The surface this binder covers is a patch of helices and loops where nonpolar side chains lie among charged ones. It belongs to pyridoxine/pyridoxamine 5'-phosphate oxidase from an unclassified member of the Bacteroidota. Every complex described here is a computed model, and every binding outcome is a prediction, not a measurement.

Target sequence: MLSGNITFAKIKNLMELSDLRRDFGKYKLIEMKLPDSPILMFRLWLEEVKVAGLDEFNAMVVSTVGRLGKPSSRIVLLKEITAQGGLVFYTNYLSRKGRDLEDNPFVSFHFFWTALERQVIIEGKLRKTSAKKSEDYFNSRPIESRLSAIISPQSETILSLKVLENRRNKLLQNPAQIKRPKNWGGYELTPELFEFWQGGKHRLHDRLRYRLMESKWKIDRLAP

Starting minibinder, 63 residues: HSIEELAPMMSEEQLERLEKILEKMAEGGMSGEMLRKYAHIIQKLVKEHGNEALEWMESRVSQ

The predicted pose of the binder on its target:
């Protein structure tokens, strides 16, 4: 059995020897076998986008449908993938998306990563996260983000941005009032469907769909 | 993260499997910079998915 120090030294040496090579466009994303888990594939793609340096790599369009069957969409930021594969974002519960979700929990998330010619569509049901998770996340945020979450009225008309600035200044004078609003918190998606799109030259030209069926993921190739 | 920071997060068996995956990536022409990035990525995947991540990555580099 190799000790962790010996294997570790081998890895480090391999990397140093590889630094002598020209990385001249000779490396490529390795042609992929598909994993059984779409969450594993999504985690890899998200990390690859992140290391590619794409701004707003975690930005996604969230589409909701309200009581009357009318869709609406907006961009939010993915904040967490849970151990169970749930996808978490934080928002104002009284926004249009929040009101839609009270009537219809089904949503679509859409990631579009132009730099890698990739898209991911994720469908499932949203549920509010626990109050504790929302509280912990709120308190982890920079002060300006916490202030923004408090001062911005939910889809309500305001006379000017000066109203918001006055509220901000008032809160800064009363730091004990900088607390998570009741109407601000997290939603977690329980995925039931993933669709992966890889455009480009000669690798993964496919649309691939994973559907959750009887606790297992079924993979289909879809026409472009 | 340096590669030294990965060792506490992976077992000796997992580190050996990672080394073999990276070796095959290097044989395929991957630079040291990209090897460092993929070592970190694979460690994150192993943290969340255990040996399933290693099995998948092993199958990727075998083709």

Each variant makes one change to the parent sequence, meaning the best design so far, and is compared with it.

## Variant 1: position 31

Binder S31, in a loop, hydrogen bonds to target D23. What does changing S to N at position 31 do?

Predicted binding is unchanged, and the parent stays. N31 only grazes target S18 and D19, while binder M30 gains contact with target Y27. The hydrogen bond seems dispensable, or the new packing offsets its loss.

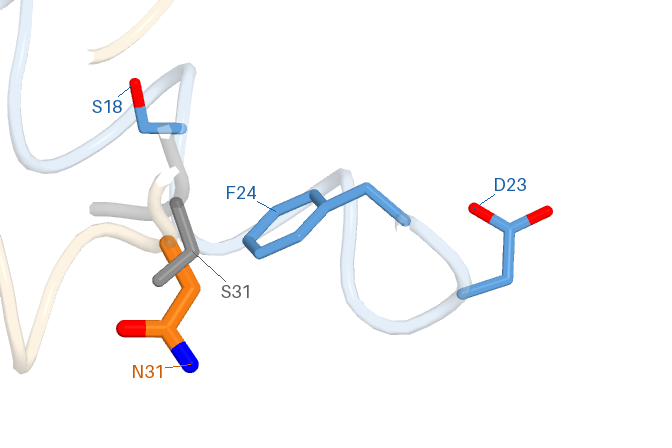
S to N at position 31 near target S18, D23 and F24, with the old side chain gray, the new one orange and target residues blue. Only one of the repeated predictions is pictured each time, with dashes for its possible hydrogen bonds; the text goes by what most predictions agree on, which may be fewer bonds.

## Variant 2: position 45

Binder L45, in helix 3, rests against target L40, R43 and L44. How does L to M at position 45 fare?

The variant ranks far lower and is dropped. The model cannot place it on the target with confidence. Methionine is also nonpolar, but its longer, unbranched chain may fit this spot poorly.

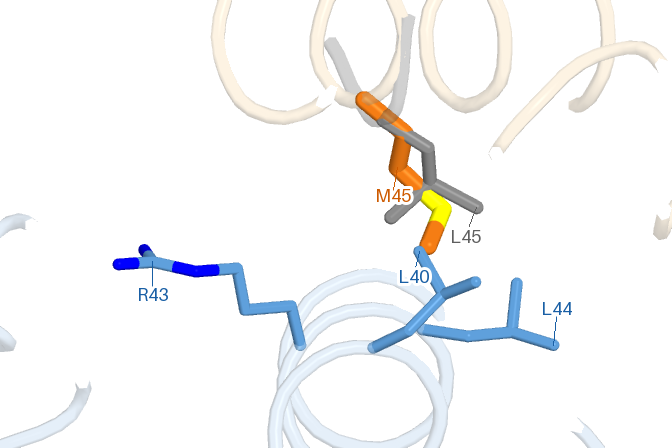
L to M at position 45, with target L40, R43 and L44.

## Variant 3: position 49

Binder H49, in helix 3, lies against target I39, L40 and R43 and hydrogen bonds to that arginine. What follows from H to F at position 49?

Predicted binding is improved, and F49 enters the parent sequence. It keeps the same neighbors without the hydrogen bond, while binder A26 loses contact with target L14. A nonpolar ring probably suits I39, L40 and the aliphatic stem of R43 better than polar histidine does.

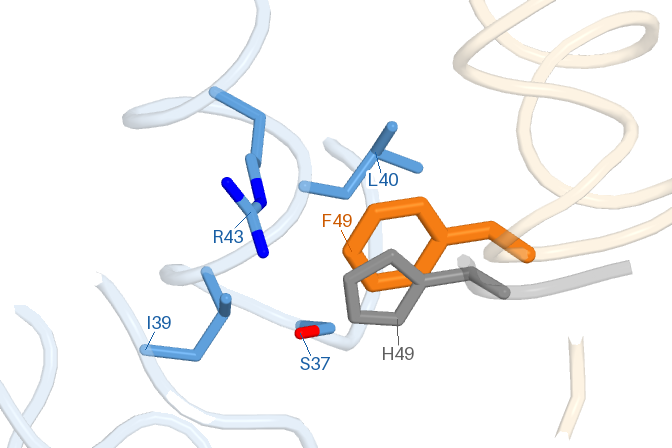
H to F at position 49, with target S37, I39, L40 and R43.

## Variant 4: position 45

Binder L45 still meets target L40, R43 and L44. What happens with L to F at position 45?

The change is predicted to be very harmful, so leucine stays. No reliable binding arrangement emerges. A rigid ring may be too bulky here, even though one is welcome a helical turn away.

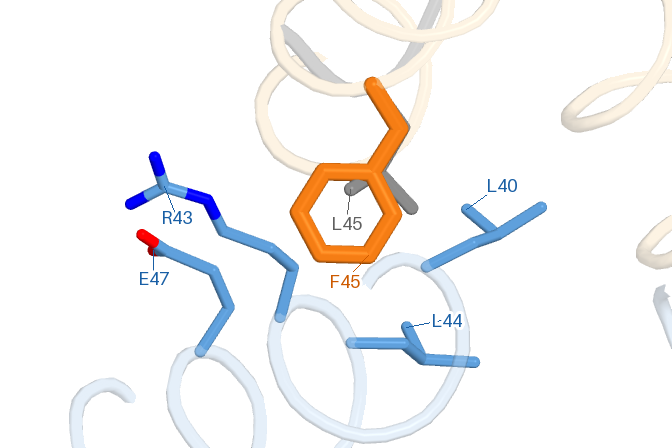
L to F at position 45, overlaid on the parent's pose, with target L40, R43, L44 and E47.

## Variant 5: position 61

Binder V61, in helix 4, just brushes target Y27. How does V to I at position 61 compare?

It ranks lower and is set aside. I61 makes the same glancing contact, and binder R60 now touches target L44. These contacts do not explain the decline.

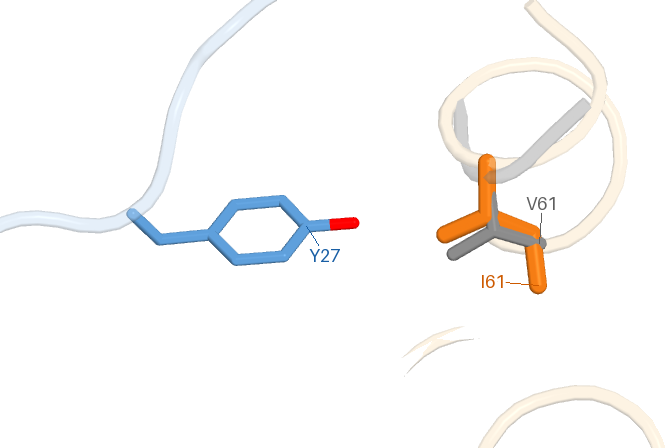
V to I at position 61 near target Y27, with the old binder overlaid on the new pose.

## Variant 6: position 60

Binder R60, in helix 4, forms a salt bridge with target E48 but also sits near the positive target R118. What is the effect of R to F at position 60?

Predicted binding is reduced, and arginine remains. F60 and binder W56 both settle against target M32, and binder A26 regains target L14. The salt bridge is apparently worth more than this packing and the relief from a nearby like charge.

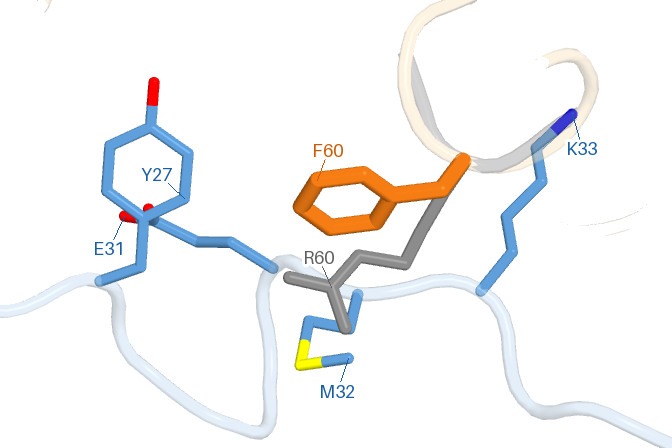
R to F at position 60 near target Y27, E31, M32 and K33, with the old binder overlaid on the new pose.

## Variant 7: position 38

Binder Y38, in helix 3, leans on target F24 and E48 and hydrogen bonds to the latter. Where does Y to E at position 38 lead?

Predicted binding is sharply reduced, so tyrosine is retained. The variant's placement on the target is uncertain. Glutamate removes the ring and would bring a negative charge up to target E48, and either could be responsible.

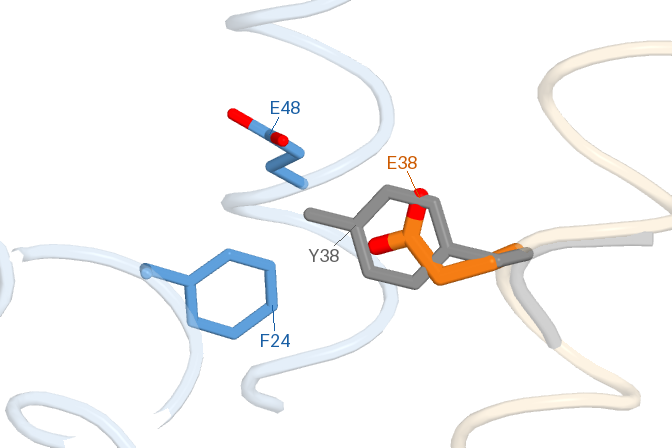
Y to E at position 38, overlaid on the parent's pose, with target F24 and E48.

## Variant 8: position 52

Binder E52, in helix 4, touches target L40 and hydrogen bonds to the backbone of target D36 and S37, despite the negative charge on D36. What comes of E to L at position 52?

This change is predicted to be harmful and is discarded. L52 hardly reaches target L40, although binder E12, A26 and M30 pick up contacts elsewhere. Leucine's side chain cannot accept backbone hydrogen bonds, which likely matter more than the charge repulsion.

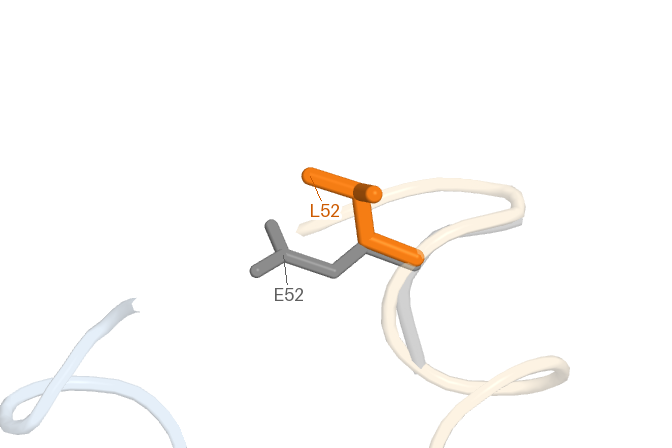
E to L at position 52, with the old binder overlaid on the new pose and no target residue close enough to draw.

## Variant 9: position 45

With binder L45 set against target L40, R43 and L44, what does L to V at position 45 do?

The variant ranks lower, leaving the parent in place. V45 reaches only target L40. New contacts, from binder A53 to target L40, binder E55 to target K33 and binder R60 to target L44, do not compensate. Valine is probably too short to fill leucine's space.

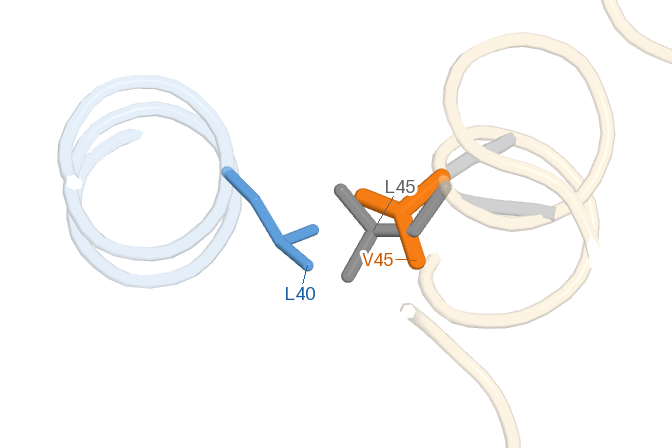
L to V at position 45 near target L40, with the old binder overlaid on the new pose.

## Variant 10: position 28

Binder G28, in helix 2, hydrogen bonds through its backbone to target K26. How does G to S at position 28 fare?

The change is predicted to be helpful and is carried forward. S28 also hydrogen bonds to target K26, and the binder shifts, bringing its E52, A53 and W56 against target P35, L40 and M32, respectively. The benefit may come from a small polar side chain that suits the lysine, or from the new seating of helix 4.

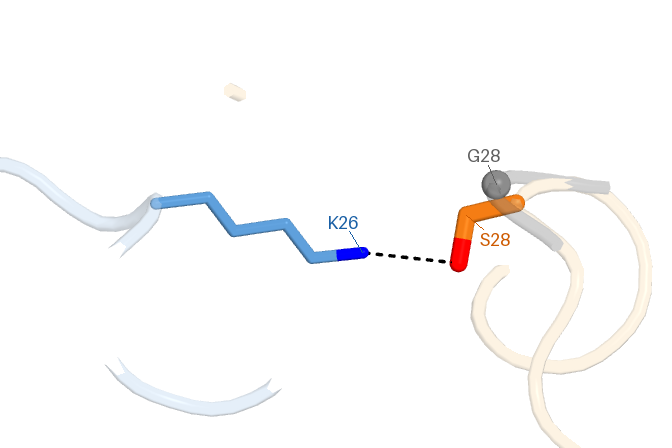
G to S at position 28, with target K26.

## Variant 11: position 45

In the new parent, binder L45 contacts target L40 and L44. What follows from L to A at position 45?

Predicted binding is greatly reduced, and leucine stays. A45 scarcely touches target L40. The binder moves, its S28 losing target K26 while its R60 hydrogen bonds to target Y27. Since larger and smaller replacements all rank lower, this site appears to need leucine's particular shape.

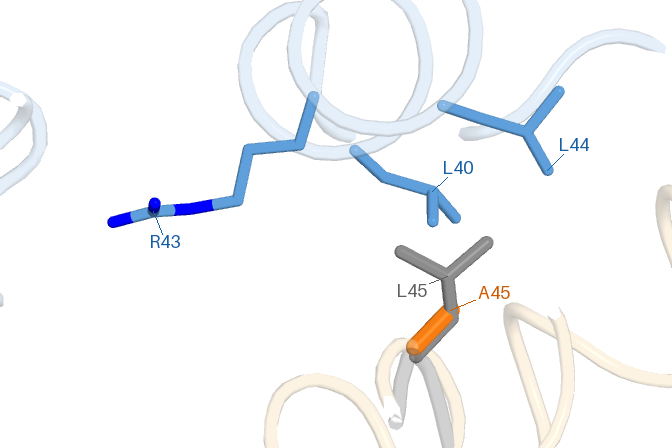
L to A at position 45, with target L40, R43 and L44.

## Variant 12: position 8

Binder P8, in helix 1, has no consistent contact with the target. What happens with P to E at position 8?

It ranks lower and is not kept. E8 finds no steady partner either, but the binder shifts, and its S28, E52 and W56 lose target K26, P35 and M32, respectively. The effect seems indirect, perhaps because proline helps shape the binder's own fold.

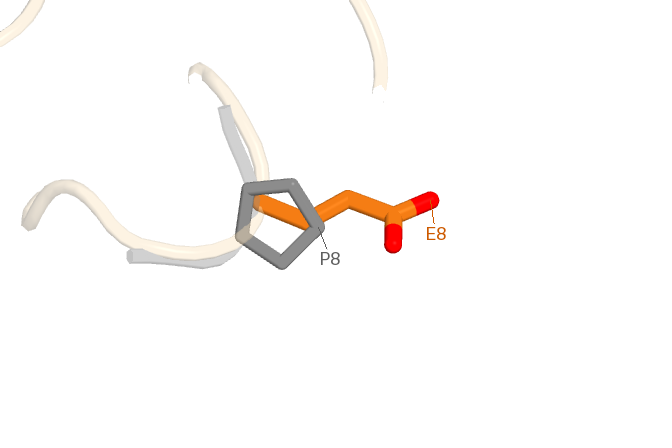
P to E at position 8, with the old binder overlaid on the new pose and no target residue close enough to draw.

## Variant 13: position 28

Binder S28 hydrogen bonds to target K26. What is the effect of S to I at position 28?

The change is predicted to be strongly harmful, so serine remains. I28 only skims target F24 and L29. The binder repositions, gaining some contacts but losing the helix 4 packing that arrived with serine. Glycine and serine both allow a bond to target K26, and bulky isoleucine may prevent that close approach.

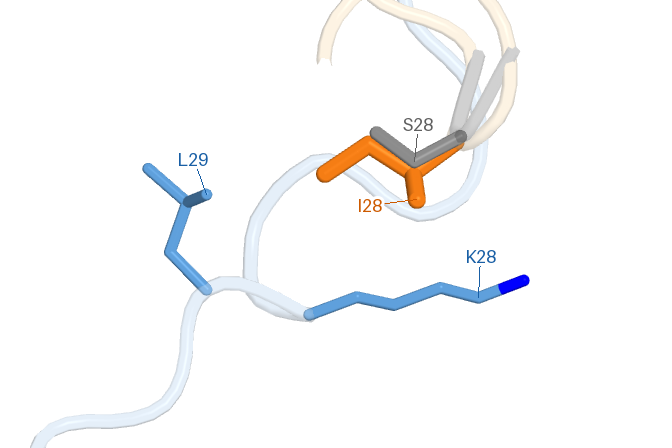
S to I at position 28 near target K28 and L29, with the old binder overlaid on the new pose.

## Variant 14: position 56

Binder W56, in helix 4, sits among target M32, P35, L40, M41 and L44. How does W to L at position 56 compare?

This variant ranks higher and becomes the parent. L56 keeps all those neighbors as the binder shifts. Binder L45, M57 and Q63 gain target R43, L44 and K28, respectively, while binder E48, E52 and A53 give up some contacts. The smaller side chain plausibly fills this nonpolar patch while letting the helices settle better.

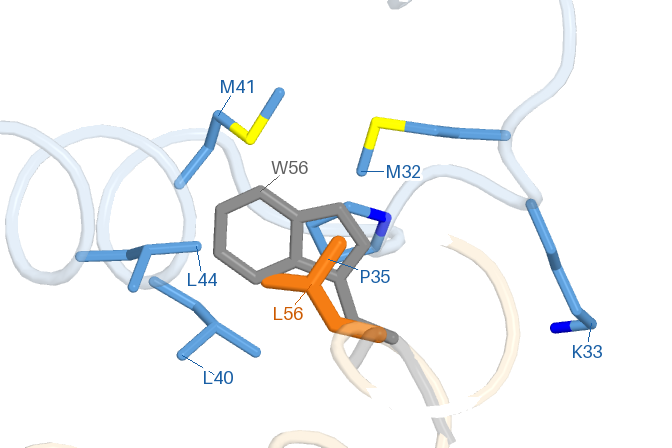
W to L at position 56 near target M32, K33, P35, L40, M41 and L44, with the old binder overlaid on the new pose.

## Variant 15: position 44

Binder K44, in helix 3, forms a salt bridge with target E47 and lies near the positive target K50. What comes of K to F at position 44?

The change is predicted to be harmless but brings no gain, so lysine stays. F44 lies against target R43 and E47. That packing, with the loss of a repulsion, may balance the missing salt bridge.

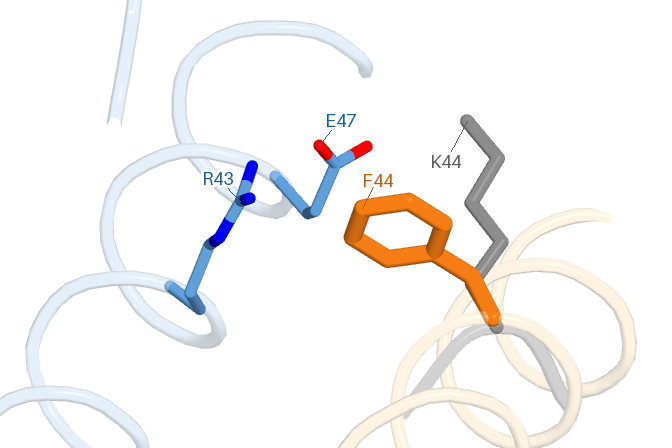
K to F at position 44, with target R43 and E47.

## Variant 16: position 12

Binder E12, in helix 2, has no lasting target contact in this parent. What does E to N at position 12 do?

Predicted binding is essentially unchanged, and the parent stands. N12 likewise stays clear of the target, which probably explains why removing the charge matters little.

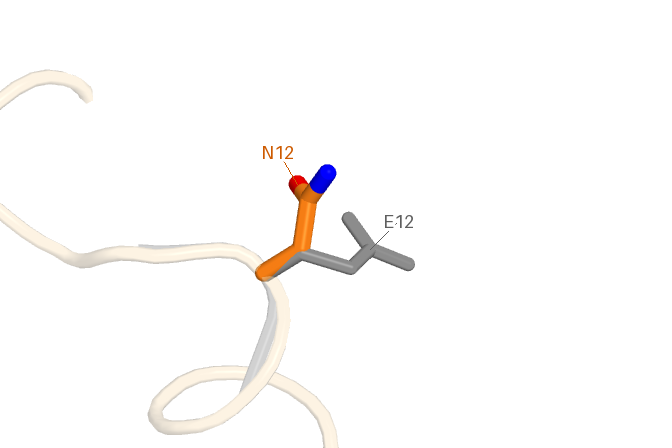
E to N at position 12, with the old binder overlaid on the new pose and no target residue close enough to draw.

## Variant 17: position 48

Binder E48, in helix 3, forms a salt bridge with target R43. Where does E to L at position 48 lead?

The variant ranks about level with the parent and is not adopted. L48 rests on target R43, while binder L56 loses target M41. Arginine has both a charged tip and a nonpolar stem, so packing can apparently stand in for charge pairing.

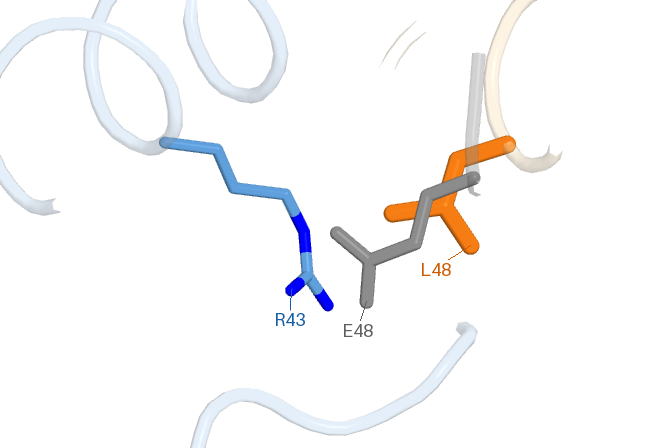
E to L at position 48, with target R43.

## What the target wants

The best design carries H to F at position 49, G to S at position 28 and W to L at position 56. It ranks far higher than the start, and its interface is modeled with confidence.

Final sequence: HSIEELAPMMSEEQLERLEKILEKMAESGMSGEMLRKYAHIIQKLVKEFGNEALELMESRVSQ

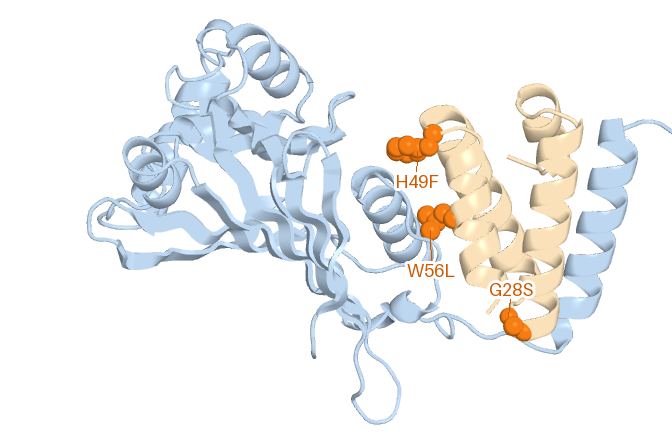
The final complex, with the target pale blue, the binder pale orange and side chains that differ from the start as orange spheres.

The predictions favor a nonpolar core, supplied by binder helices 3 and 4, over target L40 and its neighbors. They favor leucine specifically at binder position 45, phenylalanine over histidine at 49, and leucine over tryptophan at 56.

Around that core, they favor binder Y38 and R60 as partners for target E48, and binder E52 for hydrogen bonding to the target's backbone. Binder position 28 does best small and polar, although its bond to target K26 is not among the final model's main contacts. Binder positions 12, 31, 44 and 48 tolerate the replacements tried.

The predictions argue against resizing binder L45, putting a negative charge at 38, adding bulk at 28, or trading the polar interactions at 52 and 60 for nonpolar side chains. They also favor keeping binder P8 and V61, even though these have little or no contact with the target.